The site on this target, a (S)-ureidoglycine aminohydrolase cupin domain-containing protein from Spirochaetota, poses a mixed chemical problem. Its strands expose hydrophobic side chains among acidic and basic ones, and the neighbouring loops are rich in carboxylates. A binder has to cover the nonpolar surface without stranding those charges. All structures and binding effects here are model predictions, not experimental findings.

Target sequence: MKNYSIDFESQKWIGSIPGLQFKEWIIEDKKVRLVEFSDSLNEEEWCQKGHLGYVLEGRAKVVFSQGIEVLFQAGDMICIPAGVKDQHKTEIKKGEKALILFFDSL

Starting nanobody: QVQLQESGGGLVQAGGSLRLSCAVSGSDSIFVGMGWYRQAPGKQREFVASINVNGDANYRDSVKGRFTISRDNAKNTVYLQMNSLKPEDTAVYYCNAEDPYAVLGRGDYNYWGQGTQVTVSS

Structure prediction before any mutation:
């Protein structure tokens, strides 16, 4: 156990899909991810998972399949319920990035 | 289809060692994370160890120093070396592999094995 803190700066980025890289920590049944989104992000499928997050830097537009769009920016909390009703995709404006901290249960 | 196949479980006396393996078939993906979870009878599944694509490992506190996780990306296989086994380690051990597309919580890209029984007798 690392002194009650998570030192993300010492960790290397993990590339996921284009436009998404992350760092993570798993303790017991919690997963915490520091996620960077870039403008090359192109999600092929609607995401149906719930999200609890906090925008640290930049901004991200989240598009919901029912037509609503929400712009989350630094200082905003993200709380999206799981399920088809609230399925969504993230979009990043050309030339921008967003840094978001996500909290998940295993 | 993607399949995870665990092996290496069995019955061992306390203080003994076992090495679990989990091979992934049906995918050429390099998984962003691979790991082991366990479930004892009447308990919830709990995290044991994980290893990311860069080789960074995380461990449950109760196994740290006794268990070592490793992965072989060329074989798409993750291993768990379990030393100094205790009766409390008795459980079904499940392998997990996370595809890059699972990072946003896309559940059909987060794969689980069928489990292998580890029994530690005193």

Numbering runs sequentially along each chain, not by an antibody scheme.

## Step 1: E98Y and G107N

In the binder's CDR3, E98 formed salt bridges with target K31 and R33, close to the like-charged E24, while G107 had no steady partner. The pair was predicted to weaken binding greatly. No reliable pose emerged, perhaps because tyrosine cannot balance those positive charges.

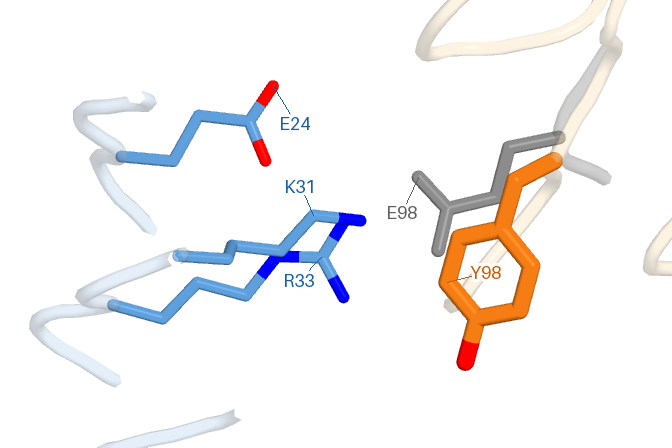
E98Y overlaid on the earlier pose near E24, K31 and R33, with the old side chain gray, the new orange and target residues blue. Throughout, dashed lines are the polar contacts of just the one model drawn; the text counts only contacts that most of the models share.

## Step 2: E98Q and L104I

Binder E98 was again replaced, along with L104, which lay against target L20, F37 and E43. The modelled interaction got much weaker, with no dependable placement. Glutamine keeps glutamate's shape without its charge, though isoleucine's branching could also have been responsible.

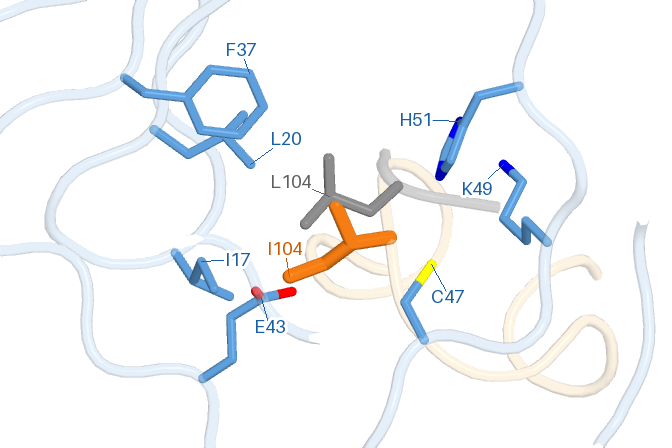
L104I among target L20, F37 and E43.

## Step 3: G107V

Changing the binder's uncontacted G107 alone left predicted binding about the same. Valine found no partner either, and the salt bridge from binder R106 to target E43 disappeared, apparently at little cost.

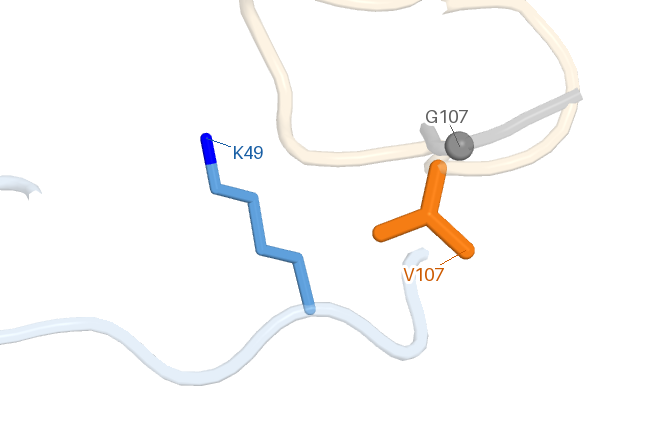
G107V near target K49.

## Step 4: Y101W and R106A

In CDR3, Y101 rested on target I17, while R106 paired with E43 and hydrogen-bonded to the E45 backbone. The variant performed on a par with the working design in silico. Tryptophan kept I17 and reached E44, whereas alanine only grazed C47. Either the arginine contributed little or the larger ring compensated.

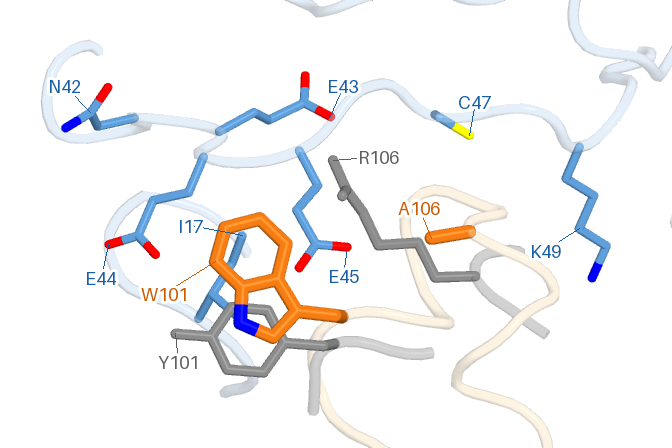
Y101W and R106A with target I17, E43, E44, E45 and C47.

## Step 5: E98P and R106L

These substitutions removed the binder charges facing target K31 and R33, and E43, respectively. Predicted binding weakened sharply, and the pose became uncertain. Since R106 had just been replaced without net harm, suspicion fell on position 98, where proline would also constrain the backbone.

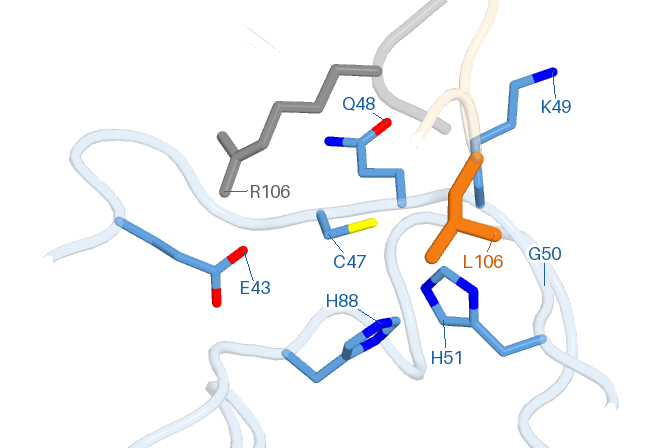
R106L overlaid on the earlier pose near target E43, C47 and K49.

## Step 6: Y101L and G105A

Binder Y101 covered target I17, and G105 just brushed K49. This variant underperformed in silico. Leucine still met I17 and alanine settled against K49, so the contacts did not explain the loss.

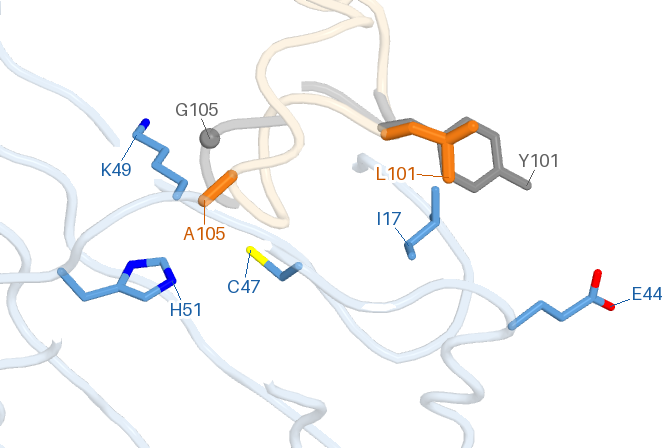
Y101L and G105A with target I17 and K49.

## Step 7: V32T and Y101V

V32 in CDR1 sat against target I14 and F22, and binder Y101 against I17. The modelled interaction became far weaker and no trustworthy pose remained. A hydroxyl may suit that nonpolar patch poorly, or valine may be too short to cover I17.

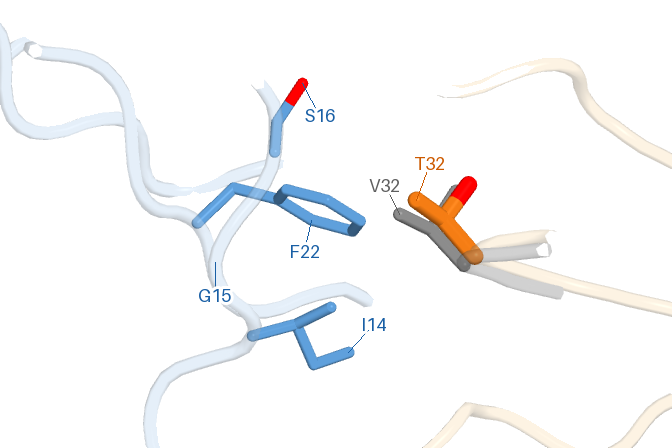
V32T overlaid on the earlier pose near target I14 and F22.

## Step 8: V53L and V103H

V53 in CDR2 skimmed target I14, while V103 in CDR3 nestled among S16, L20, F22 and R33. Together the substitutions were predicted to weaken binding severely, leaving the placement unresolved. A bulkier, polar histidine plausibly fitted badly, although it was not tested alone.

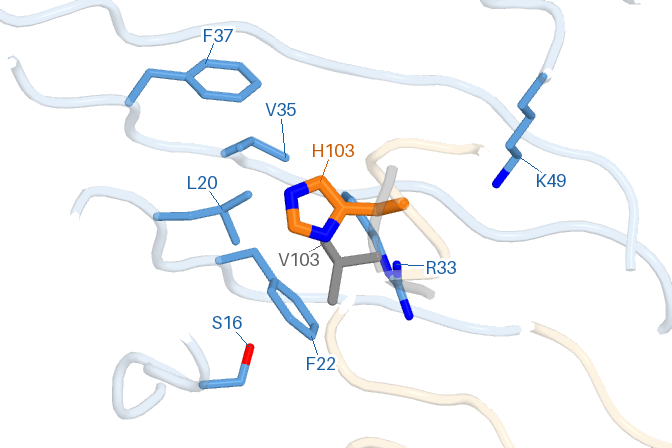
V103H among target S16, L20, F22 and R33.

## Step 9: E98R and P100A

Binder E98 faced target K31 and R33, and P100 lay on S16, hydrogen-bonding to it through the backbone. The variant badly underperformed in silico and could not be placed reliably. Charge repulsion was a likely cause, though alanine may also have loosened the loop.

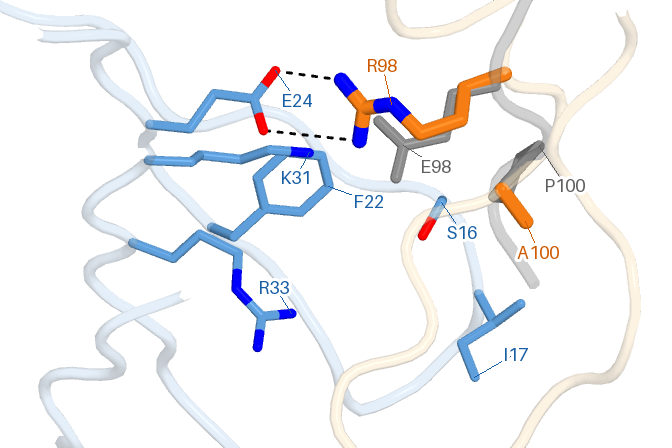
E98R and P100A with target S16, E24, K31 and R33.

## Step 10: I30T and N58Y

I30 in CDR1 had no steady contact, and N58 in CDR2 only grazed target W25 and I26. The modelled interaction got much stronger, and this became the working design.

T30 remained uninvolved, but Y58 lay across W25 and I26 and hydrogen-bonded to the E24 backbone. Binder N52 and N54 gained hydrogen bonds to target E24 and the K12 backbone, and framework F47 reached E28, while R106 lost its salt bridge. The ring probably helped seat CDR2 against the strand, though the pair did not isolate its effect.

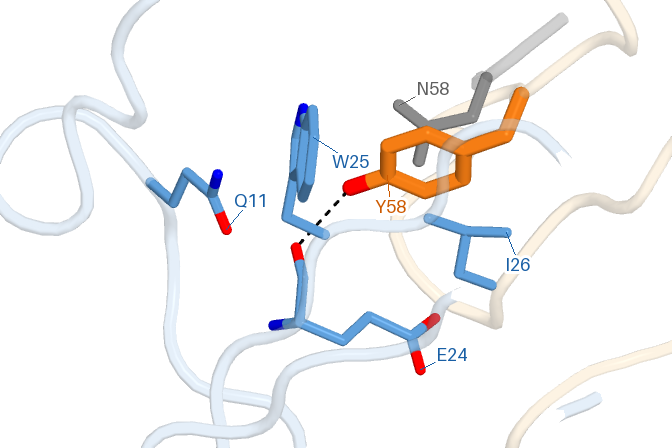
N58Y beside target E24, W25 and I26.

## Step 11: E98F

Here binder E98, still paired with target K31 and R33, was replaced by itself. Predicted binding fell steeply, with no credible pose. This tied a loss directly to position 98 and suggested, consistent with the earlier variants, that its carboxylate anchors CDR3.

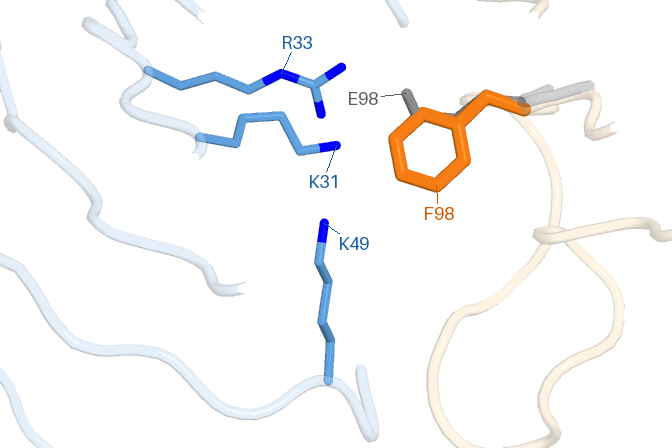
E98F overlaid on the earlier pose near target K31, R33 and K49.

## Step 12: G107E

Binder G107 still had no steady partner. Glutamate there was predicted to strengthen binding and was carried forward. It touched target K49 only lightly, but charge attraction would explain why it helped where valine had not. Elsewhere, binder Y37 gained contact with target L106, while F47 left E28 and N54 lost a hydrogen bond to the W13 backbone.

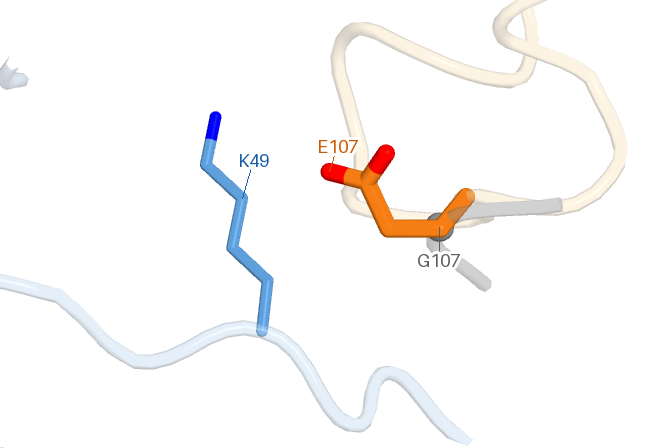
G107E near target K49.

## Step 13: Y58N

This substitution returned binder Y58, which engaged target E24, W25 and I26, to asparagine. The modelled interaction weakened greatly. N58 merely brushed I26, binder N52 and N54 lost their hydrogen bonds to E24 and K12, and V53 slipped off I14. A new backbone hydrogen bond from binder G105 to target K49 did not compensate. With T30 still present, this isolated the tyrosine's value, probably as a support for much of CDR2.

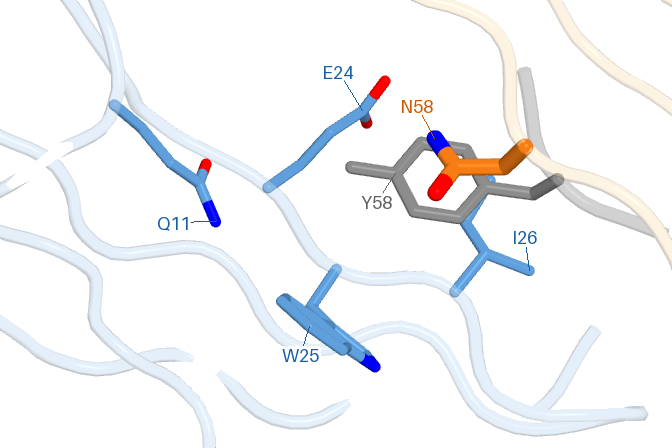
Y58N beside target E24, W25 and I26.

## Step 14: G33S and R106Y

G33 in CDR1 had no steady contact, and binder R106 now only leaned on target E45. The pair outperformed the working design in silico and replaced it. Y106 hydrogen-bonded to E43 and the E45 backbone and lay against E45 and C47, while binder N54 gained contact with I14. Tyrosine may fit this acidic loop better than a flexible arginine, although S33, still without a partner, could have helped indirectly.

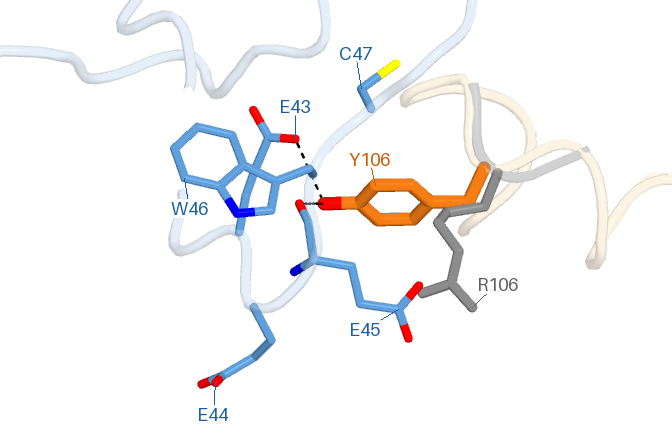
R106Y against target E43, E45 and C47.

## Step 15: V53T and Y58S

In CDR2, V53 rested on target I14, and Y58 spanned E24, W25 and I26. These substitutions were predicted to weaken binding. T53 and S58 made only glancing contact with I14 and I26, respectively. Binder N52 lost its bond to E24, N54 its contact with I14, and D61 its backbone bond to E28. As in step 13, a small polar residue seemed unable to stand in for the ring, though T53 may have contributed.

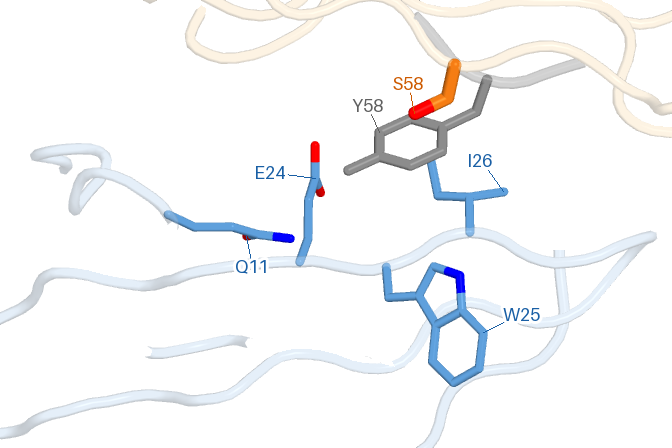
Y58S beside target E24, W25 and I26.

## Step 16: E98R and Y101L

Binder E98 still bridged target K31 and R33, and Y101 covered I17. The modelled interaction got far weaker. R98 paired with target E24 but sat near the like-charged K31, while L101 kept I17. Binder N52, N54 and L104 lost contacts with E24, I14 and L41, respectively. The new salt bridge apparently could not replace the old pairing, although leucine may share the blame.

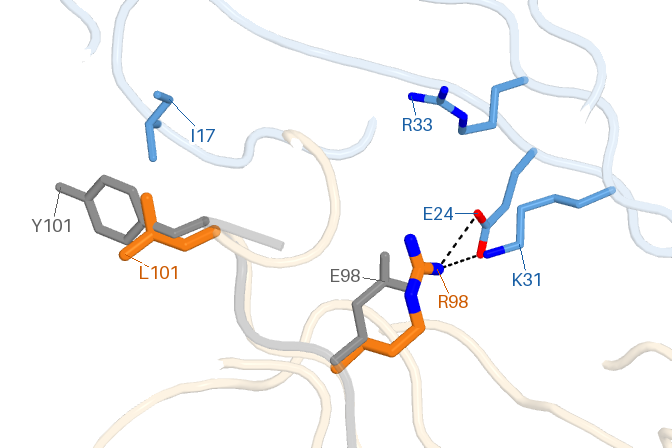
E98R and Y101L with target I17, E24, K31 and R33.

## Step 17: V32F and N54M

Binder V32 lay against target I14 and F22, while N54 touched I14 and hydrogen-bonded to the K12 backbone. The variant underperformed by a wide margin in silico. F32 had no steady contact, and M54 met K12 and I14 without the hydrogen bond. Binder N52 lost its bond to E24, and P100 shifted from S16 toward I17. Phenylalanine may have been too large, and methionine lacks a side-chain donor.

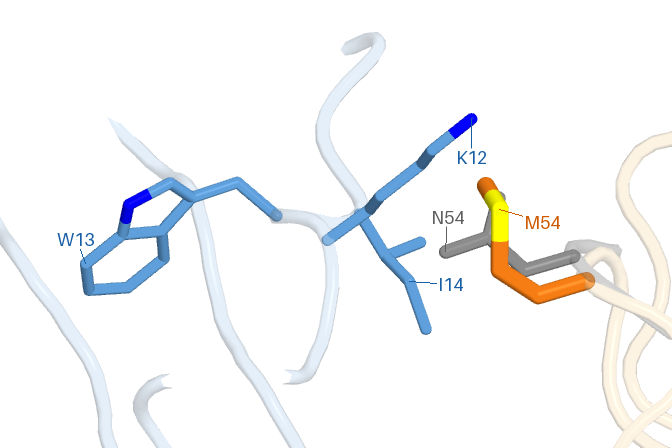
N54M beside target K12, W13 and I14.

## What this target wants

The best design came from step 14 and carried I30T, G33S, N58Y, R106Y and G107E. It was predicted to bind far more strongly than the start, with a confidently modelled interface in which binder E107 formed a salt bridge with target K49.

Final sequence: QVQLQESGGGLVQAGGSLRLSCAVSGSDSTFVSMGWYRQAPGKQREFVASINVNGDAYYRDSVKGRFTISRDNAKNTVYLQMNSLKPEDTAVYYCNAEDPYAVLGYEDYNYWGQGTQVTVSS

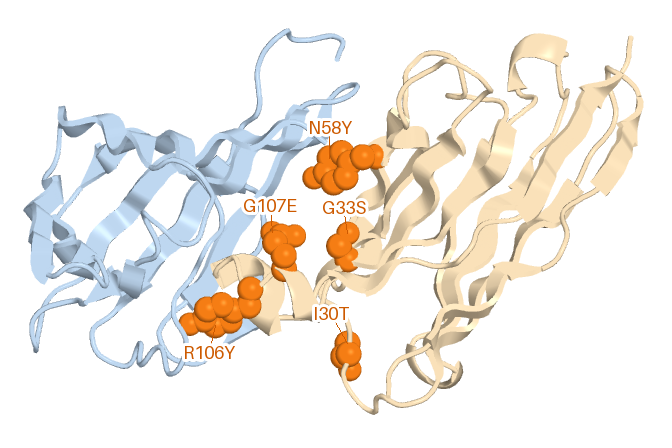
The final complex, with the target pale blue, the binder pale orange and side chains differing from the start as orange spheres.

The predictions most clearly favor glutamate at binder position 98, facing target K31 and R33, and tyrosine at 58, lying over W25 and I26 and bonding to the E24 backbone. They also favor glutamate at 107, near K49.

Evidence from paired substitutions is less certain, but it supports tyrosine at 106 against the target's E43 to C47 loop and an aromatic residue at 101 over I17. It also favors keeping compact, nonpolar V32 and V103 on the patch formed by I14, L20 and F22, with P100 and L104 alongside and N54 bonding to the K12 backbone.

The modelled results argue against neutralizing or reversing the charge at 98, shrinking 58 to a small polar residue, or bringing extra bulk or polarity to 32 and 103.